# Mutations in a minibinder designed against phosphoribosylglycinamide formyltransferase 1

A tyrosine on one of the target's helices marks this site, lending its ring to nonpolar packing and its hydroxyl to hydrogen bonds with the binder's backbone. The target is phosphoribosylglycinamide formyltransferase 1 from a Pyrinomonadaceae bacterium, and the design is a 63-residue minibinder. All structures and effects described here come from computed predictions of the interface, not from measurement.

Target sequence: MRIIKKPLLDAFAGRIINIHPALLPSFPGLNVQKKALEWGVKFSGCTVHFVDDTVDGGPIIVQAAVPVLDDDTPEKLAERILKEEWRIYTEAINLVLSGKYKIDGRRVIRTDG

Starting design: QPPLNLIFETKRVRIFRSELGLAAMVEPKDEDGEIRTFAFMLGKLPKKELVRLLRERIKEVEQ

Folding the sequences together gives this model.
């Protein structure tokens, strides 16, 4: 997960975001869809968060919940989540580019109206 | 929300423009088992840092 080296993290501090195909803090790291299905969650989703030096641990910007269906495979769930990923990633990119937010501890609070 | 218009693309890097600025989506080569797509906000990034970022990503793509 820490494939972005420290000089780059420092140069882009506060300007790198990531999308993870789970409702963080649930299911960080690898094999997310398999883990979610094995746990039997009824809702999963995706999370956009700021990148720091931790695995999936930076402040959350936006999330979208996605239902888990009884006949889901990891592939079907991933595909359903992917549809929401582009929408919320676009939203998060525009929010961060706009600068209309503040970070209060772990909370990203919108100031865009 | 403002649309993101793709203006540049390689295998691992896509640069988008919105009315609010530029962003680069990067899929790092060394992702532990799953593909991750990071987005770097390039807006008012100093020119020197932008050049350094592009050099690092070009090297990763070409390897």
């Amino acid at each position: 997960m820490r494939i972005i080296k420290k000089p780059l993290l420092d140069a882009f501090a506060g300007r790198i975001i990531n999308i993870h195909p789970a409702l963080l803090p649930s299911f960080p790291g690898l094999n997310v869809q398999k883990k979610a299905l094995e746990w039997g969650v009824k809702f999963s989703g995706c999370t956009v968060h700021f990148v720091d030096d931790t695995v999936d641990g930076g402040p959350i910007i936006v999330q979208a919940a996605v239902p888990v269906l009884d006949d889901d495979t990891p592939e079907k769930l991933a595909e359903r989540i992917l549809k929401e990923e582009w929408r919320i990633y676009t939203e998060a990119i525009n929010l961060v580019l706009s600068g209309k937010y503040k970070i209060d501890g772990r909370r990203v609070i919108r100031t865009d109206g | 929300q403002p649309p993101l218009n793709l203006i540049f693309e390689t295998k691992r890097v896509r640069i988008f423009r919105s009315e609010l600025g530029l962003a680069a989506m990067v899929e790092p080569k060394d992702e532990d088992g799953e593909i991750r797509t990071f987005a770097f906000m390039l807006g008012k990034l100093p020119k020197k840092e932008l050049v350094r970022l592009l050099r690092e990503r070009i090297k990763e793509v070409e390897q």

In the starting complex, the binder's fourth strand runs past that tyrosine, Tyr89, and pairs with the target backbone at Arg15 and Ile17. The binder's helix lies near target Leu8 and Phe12, while its loops reach the edges of the site. Each trial makes one mutation in the binder and compares the result with the parent sequence, meaning the best design so far.

## Trial 1: E34K

E34K reverses the charge of binder Glu34, a loop residue resting on target Leu30. Predicted binding after the mutation remains comparable, and the parent sequence stands. Lys34 finds no stable partner, and a hydrogen bond from the backbone of binder Met41 to target Arg15 also disappears. Neither lost contact appears to contribute much.

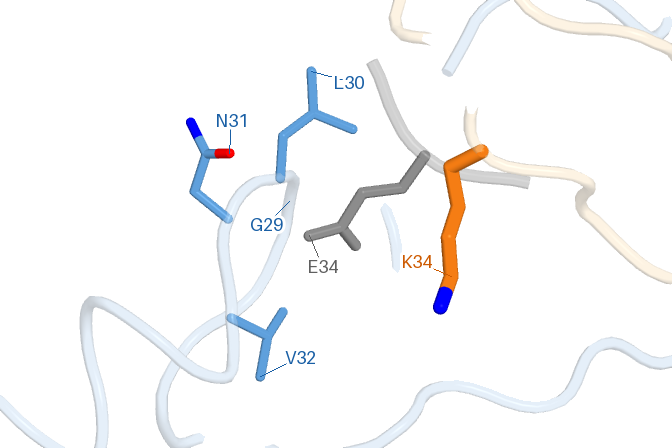
E34K is shown with the old side chain in gray, the new one in orange, and target Gly29, Leu30, Asn31 and Val32 in blue. Here and below, any dashes link polar atoms that lie close in one sampled model; the text follows the consensus of the predictions, so the two can differ.

## Trial 2: E56D

E56D shortens binder Glu56, a helix residue with no lasting target contact. Against the parent sequence, the variant ties on predicted affinity and is set aside. Asp56 is equally unengaged, and the bond from the binder's Met41 backbone to target Arg15 again drops out. Keeping the same charge outside the interface probably changes little.

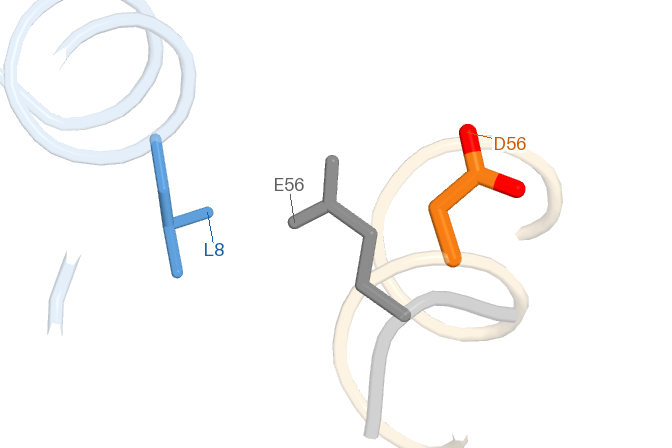
E56D is shown with target Leu8.

## Trial 3: R52Q

R52Q removes the positive charge of binder Arg52, another helix residue without a steady partner on the target. The variant is compared with the parent sequence, and its modelled binding is judged equivalent, so arginine stays. Gln52 also remains free of the target, suggesting that this charge matters little. Binder Arg36 loses touch with target Met1 at no evident cost.

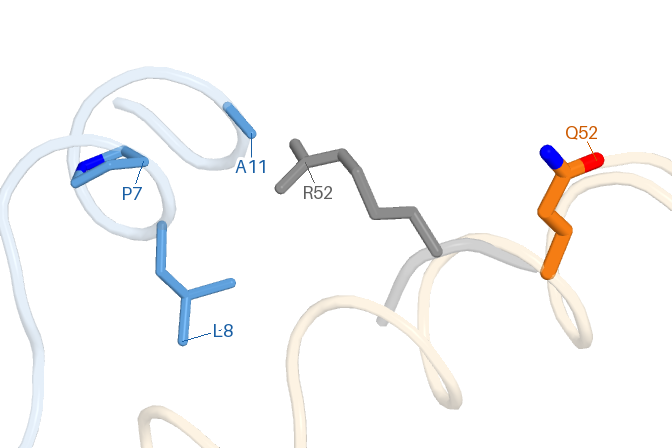
R52Q appears with target Pro7, Leu8 and Ala11.

## Trial 4: E31A

E31A trims binder Glu31, a loop residue that does not engage the target, to a methyl group. Computed binding stays about the same, and the mutation is not kept. Ala31 makes no contact either, as expected for a position outside the interface.

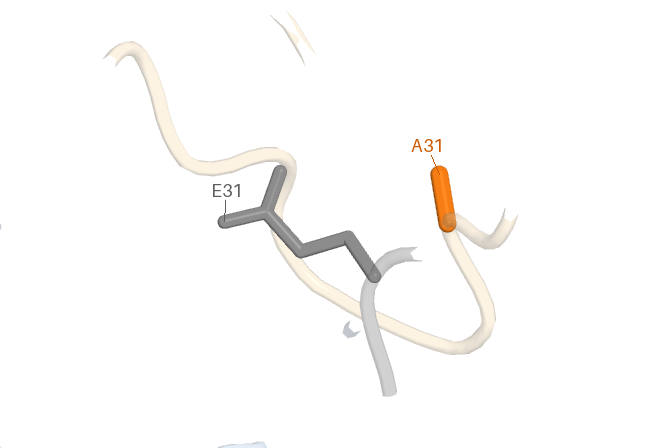
E31A is shown with the old binder overlaid on the new pose and no target residue near enough to draw.

## Trial 5: L50D

L50D puts a short acidic side chain in place of binder Leu50, a helix residue with no stable target contact. Against the parent sequence, the variant wins on predicted affinity by a wide margin and becomes the new parent.

Asp50 lies against target Phe12 and forms a salt bridge with target Arg15. Elsewhere, binder Leu54 reaches target Phe12, binder Phe40 reaches target Ile4, and binder Arg57 hydrogen-bonds to the backbone of target Arg2. These scattered gains suggest that a more compact residue lets the whole helix settle against the target, so the salt bridge need not be the main cause.

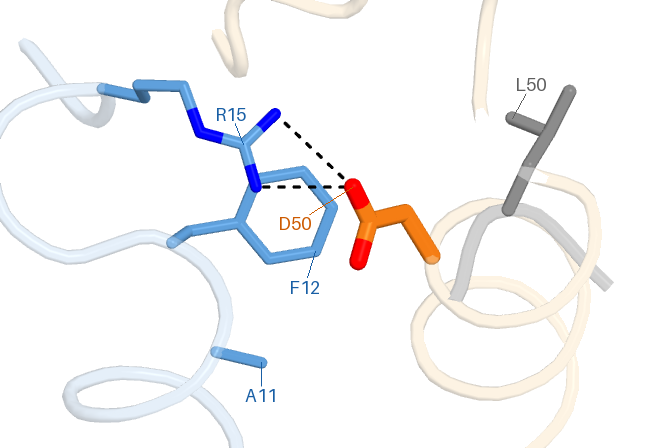
L50D is drawn beside target Ala11, Phe12 and Arg15.

## Trial 6: F40M

F40M exchanges an aromatic ring for a flexible thioether on the binder's fourth strand, where Phe40 sits among target Ile4, Leu8, Phe12 and Ile16. Compared with the parent sequence, the variant's modelled binding is judged far worse, and phenylalanine is retained.

Met40 keeps the other partners but misses target Ile4, and binder Arg57 loses its contacts with target Arg2 and Lys5. Binder Arg36 newly touches target Ile3. Methionine probably cannot fill this hydrophobic patch as a broad, rigid ring does.

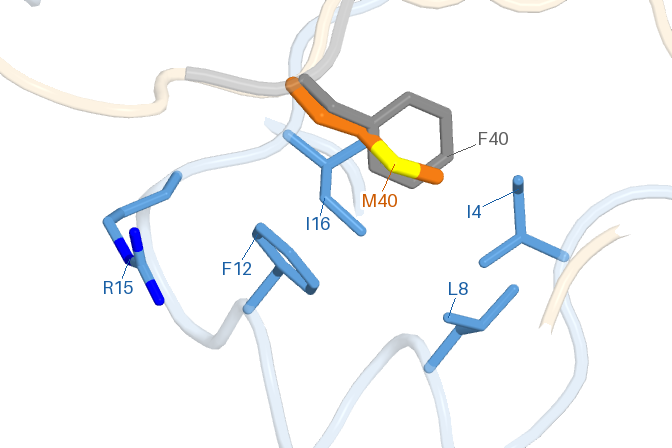
F40M is shown among target Ile4, Leu8, Phe12, Arg15 and Ile16.

## Trial 7: R57Y

R57Y replaces Arg57 on the binder's helix. The arginine hydrogen-bonds to the backbone of target Arg2 and Ile3 and leans on target Ile3, Lys5 and Leu8, which puts its charge close to that of Lys5. Predicted binding after the mutation improves, and R57Y joins L50D in the parent sequence.

Tyr57 touches only target Leu8. Contacts from binder Phe40 to target Ile4 and from binder Val61 to target Ile3 also vanish, so added contacts do not explain the gain. Relief of the repulsion from target Lys5 is a plausible reason, as is the fit of a neutral ring against leucine.

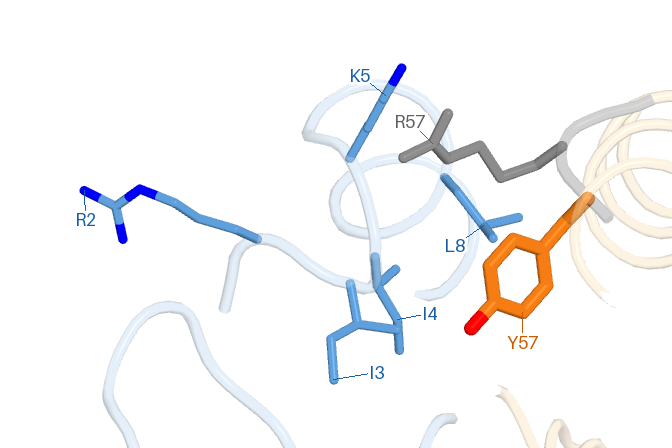
R57Y appears with target Arg2, Ile3, Ile4, Lys5 and Leu8.

## Trial 8: A39L

A39L enlarges binder Ala39 on the fourth strand. Its backbone hydrogen-bonds to target Tyr89 and to the backbone of target Ile17, and it nestles against both residues and target Ile93. Against the parent sequence, the variant loses on predicted affinity and is dropped.

Leu39 keeps the strand pairing and the same neighbors, and binder Phe38 gains contact with target Ile16, but the hydrogen bond to Tyr89 is gone. The larger side chain likely crowds a space suited to a methyl group.

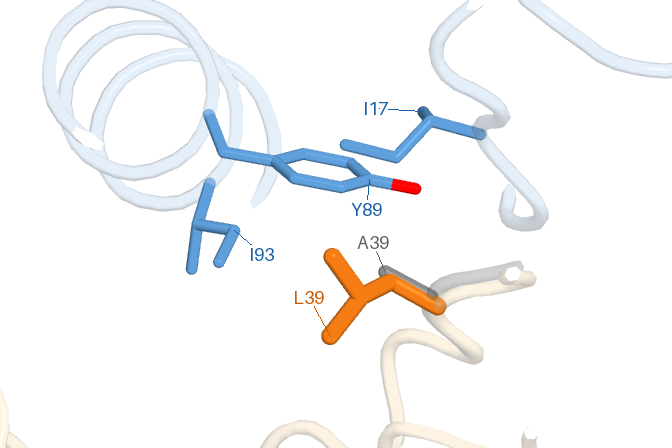
A39L is drawn with target Ile17, Tyr89 and Ile93.

## Trial 9: L53F

L53F places a ring at binder Leu53, a helix residue that only grazes target Pro7, Leu8 and Ala11. Set against the parent sequence, the variant's computed binding is judged equivalent, and leucine stays. Phe53 makes firmer contact with target Pro7 and Ala11, but these small side chains may offer too shallow a surface to reward extra bulk.

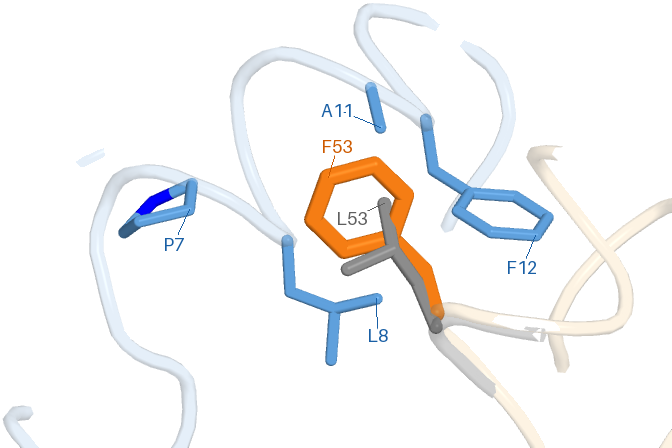
L53F is shown beside target Pro7, Leu8, Ala11 and Phe12.

## Trial 10: M41L

M41L alters binder Met41 on the fourth strand, which hydrogen-bonds through its backbone to target Arg15 and lies against target Arg15, Ile17, Ile93, Val96 and Leu97. Predicted binding remains comparable, leaving the parent sequence unchanged. Leu41 reproduces all of these interactions, so the pocket seems to accept either of these similarly sized nonpolar side chains.

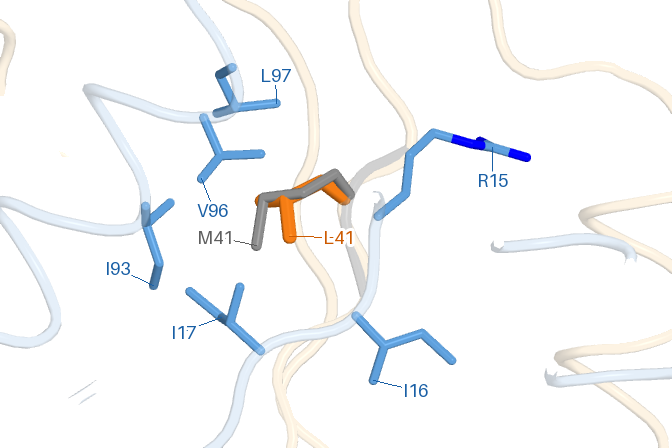
M41L appears among target Arg15, Ile16, Ile17, Ile93, Val96 and Leu97.

## Trial 11: L4T

L4T introduces a smaller, more polar residue at binder Leu4, which reaches from the N-terminal loop to target Thr90 and Ile93. The variant loses to the parent sequence on modelled affinity and is discarded. Thr4 has no stable hold on the target, and the backbone of binder Pro2 loses its hydrogen bond to target Asn94. Leucine probably anchors this end of the binder to the target helix.

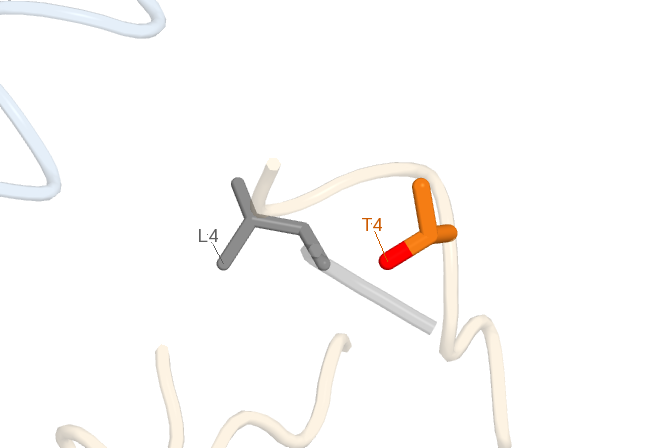
L4T is shown with the old binder superimposed on the new pose and no target residue within drawing range.

## Trial 12: F40L

F40L substitutes a branched aliphatic side chain for binder Phe40, which now contacts target Leu8, Phe12 and Ile16. In comparison with the parent sequence, predicted binding is judged far worse, and the mutation is rejected.

Leu40 no longer reaches target Leu8, and binder Leu54 parts from target Phe12. A new hydrogen bond from binder Ser18 to target Asn94 and contact between binder Phe38 and target Ile16 do not compensate. Together with F40M, this suggests that the position needs the size and shape of the ring as well as its hydrophobicity.

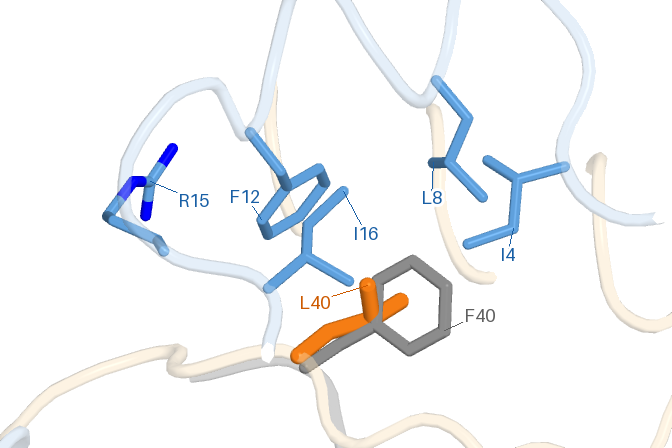
F40L is drawn with target Ile4, Leu8, Phe12, Arg15 and Ile16.

## Trial 13: F38L

F38L makes the same exchange at binder Phe38, a fourth-strand residue touching target Met1, Ile3, Ile4, Asn18 and Val51. Computed binding after the mutation remains comparable, and phenylalanine stays. Leu38 retains only target Ile4 and Asn18. Much of the lost contact involves the target's N-terminal loop, which may be too pliable to demand an exact fit.

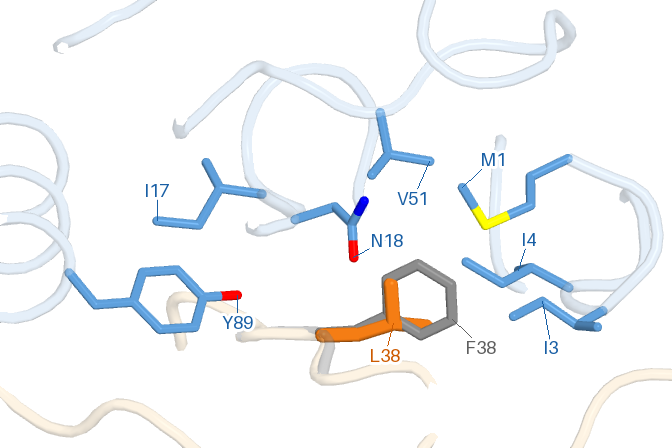
F38L is shown with target Met1, Ile3, Ile4, Ile17, Asn18, Val51 and Tyr89.

## Trial 14: D50P

D50P puts proline into the binder's helix at Asp50, which touches target Phe12 and pairs its charge with target Arg15. Against the parent sequence, the variant ties on predicted affinity, so aspartate is kept. Pro50 gives up the salt bridge and rests on target Ala11 and Phe12. The charge pair therefore looks replaceable, and the useful feature shared by both residues may be a compact shape that fits against Phe12.

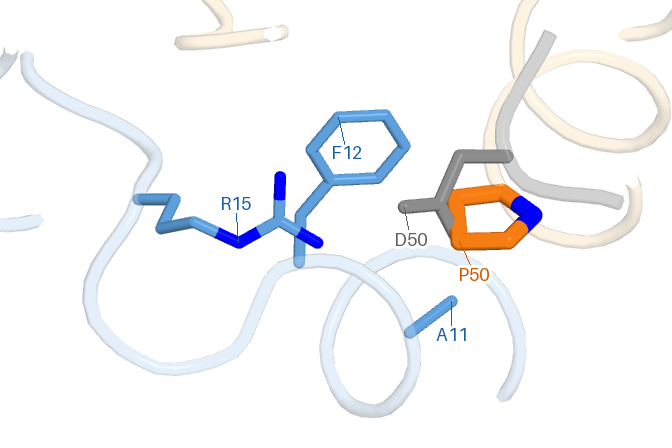
D50P appears beside target Ala11, Phe12 and Arg15.

## Trial 15: R36A

R36A truncates binder Arg36, a loop residue that forms a salt bridge with target Asp56. The variant is weighed against the parent sequence, and its modelled binding is judged equivalent, so it is not carried forward. Ala36 loses the bridge and touches target Arg2 instead. A charge pair on a loop may gain little over the interactions each partner can make with water.

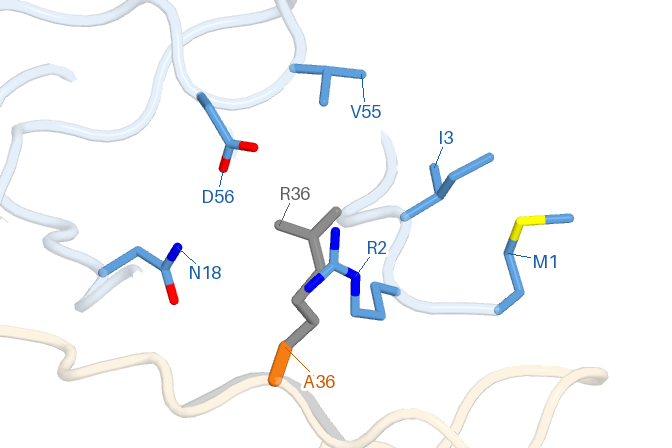
R36A is drawn with target Met1, Arg2, Ile3, Asn18, Val55 and Asp56.

## Trial 16: L54R

L54R brings a long, positively charged side chain to binder Leu54, which sits on the helix against target Phe12. Predicted binding deteriorates sharply, and leucine is retained. Arg54 makes no lasting target contact, and binder Met25 separates from target Trp86. The likely cause is the loss of nonpolar packing on Phe12, in a spot where a charge would be costly to bury.

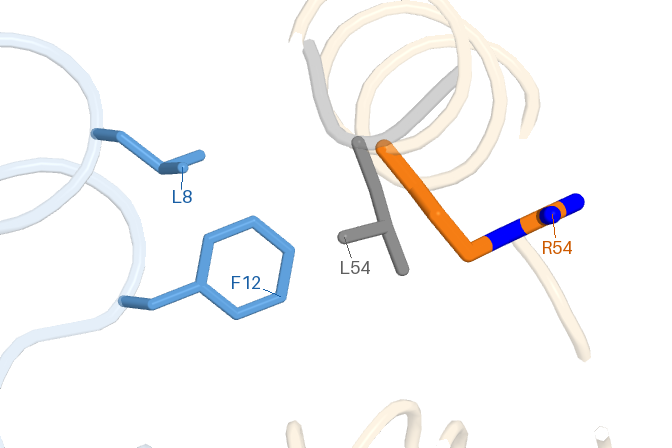
L54R is shown with target Leu8 and Phe12.

## Trial 17: P2S

P2S replaces binder Pro2, a loop residue whose backbone hydrogen-bonds to target Asn94. The variant ties with the parent sequence on computed affinity and is not adopted. Ser2 makes the same bond, and binder Tyr57 picks up contact with target Ile4. Because the bond uses the main chain, it presumably depends little on the side chain.

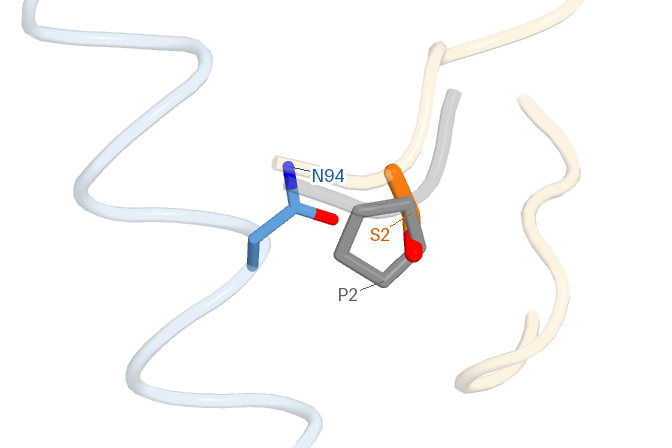
P2S appears next to target Asn94.

## Trial 18: L20K

L20K adds a positive charge at binder Leu20, a loop residue lying on target Asn94, Leu97 and Ser98. Relative to the parent sequence, predicted binding is judged equivalent, and leucine stays. Lys20 keeps contact with target Leu97 and Ser98 and comes near the like charge of target Lys100. Its methylene chain may stand in for leucine while water screens the charged tip.

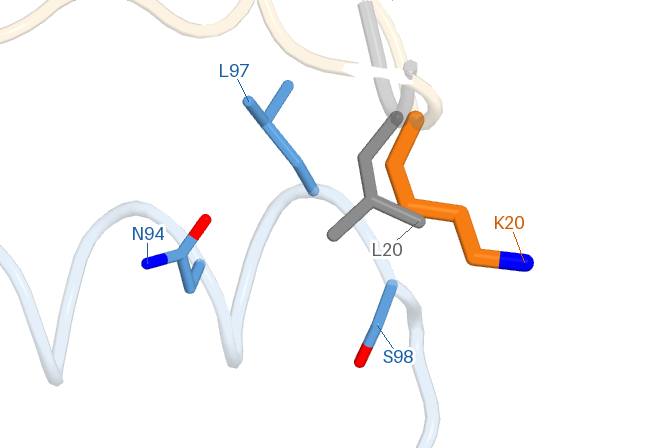
L20K is drawn with target Asn94, Leu97 and Ser98.

## Trial 19: R36Y

R36Y places an aromatic residue at binder Arg36, the salt-bridge partner of target Asp56. Modelled binding after the mutation remains comparable, and the parent sequence stands. Tyr36 trades the bridge for contact with target Ile3, while binder Met25 loses contact with target Trp86. With arginine, alanine and tyrosine faring alike, this loop position appears permissive.

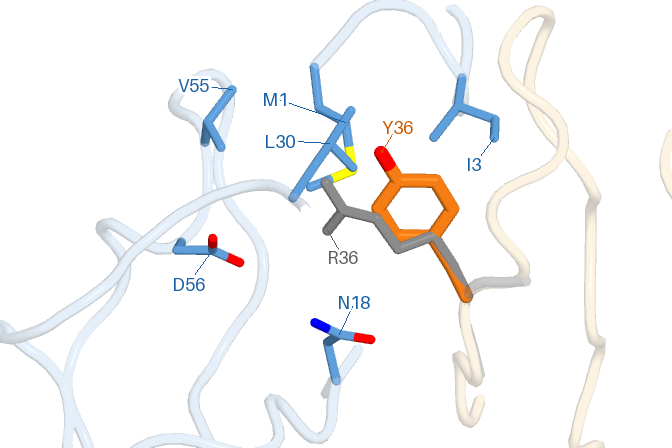
R36Y is shown with target Met1, Ile3, Asn18, Leu30, Val55 and Asp56.

## The best design and what the predictions favor

The best design carries L50D and R57Y. It is predicted to bind far better than the starting design, and its interface is modelled with confidence.

Final sequence: QPPLNLIFETKRVRIFRSELGLAAMVEPKDEDGEIRTFAFMLGKLPKKEDVRLLREYIKEVEQ

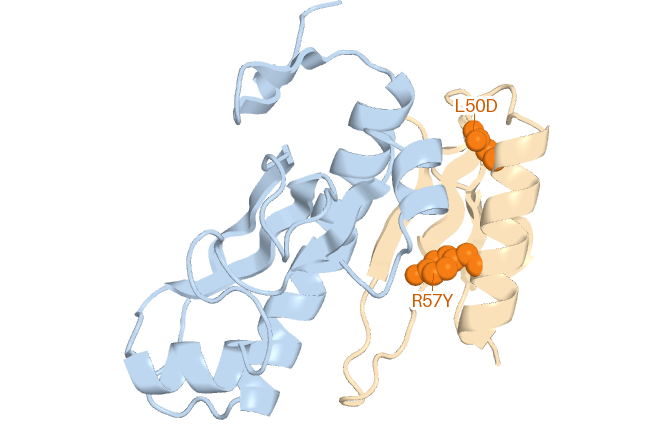
The whole final complex is shown with the target in pale blue, the binder in pale orange, and the side chains changed by L50D and R57Y as orange spheres.

The predictions favor a binder that pairs a strand with the target backbone at Arg15 and Ile17 and covers the hydrophobic patch formed by target Leu8, Phe12 and Ile16. Binder Phe40 and Leu54 appear to carry that patch, since replacing either brings the largest predicted losses. Alongside them, the favored binder residues are a compact aspartate or proline at position 50 and a neutral tyrosine at position 57. Toward target Tyr89, Thr90 and Ile93, the predictions prefer a small alanine at binder position 39 and a nonpolar leucine at position 4, with either methionine or leucine at position 41.

Binder positions 2, 20, 31, 34, 36, 38, 52, 53 and 56 tolerate the mutations tried, and the salt bridges to target Arg15 and Asp56 can each be exchanged for other contacts. The binder changes that the predictions advise against are replacing the ring at position 40 with an aliphatic chain, putting a positive charge at 54 or 57, using a side chain as bulky as leucine at 39 or 50, and placing a short polar residue at 4.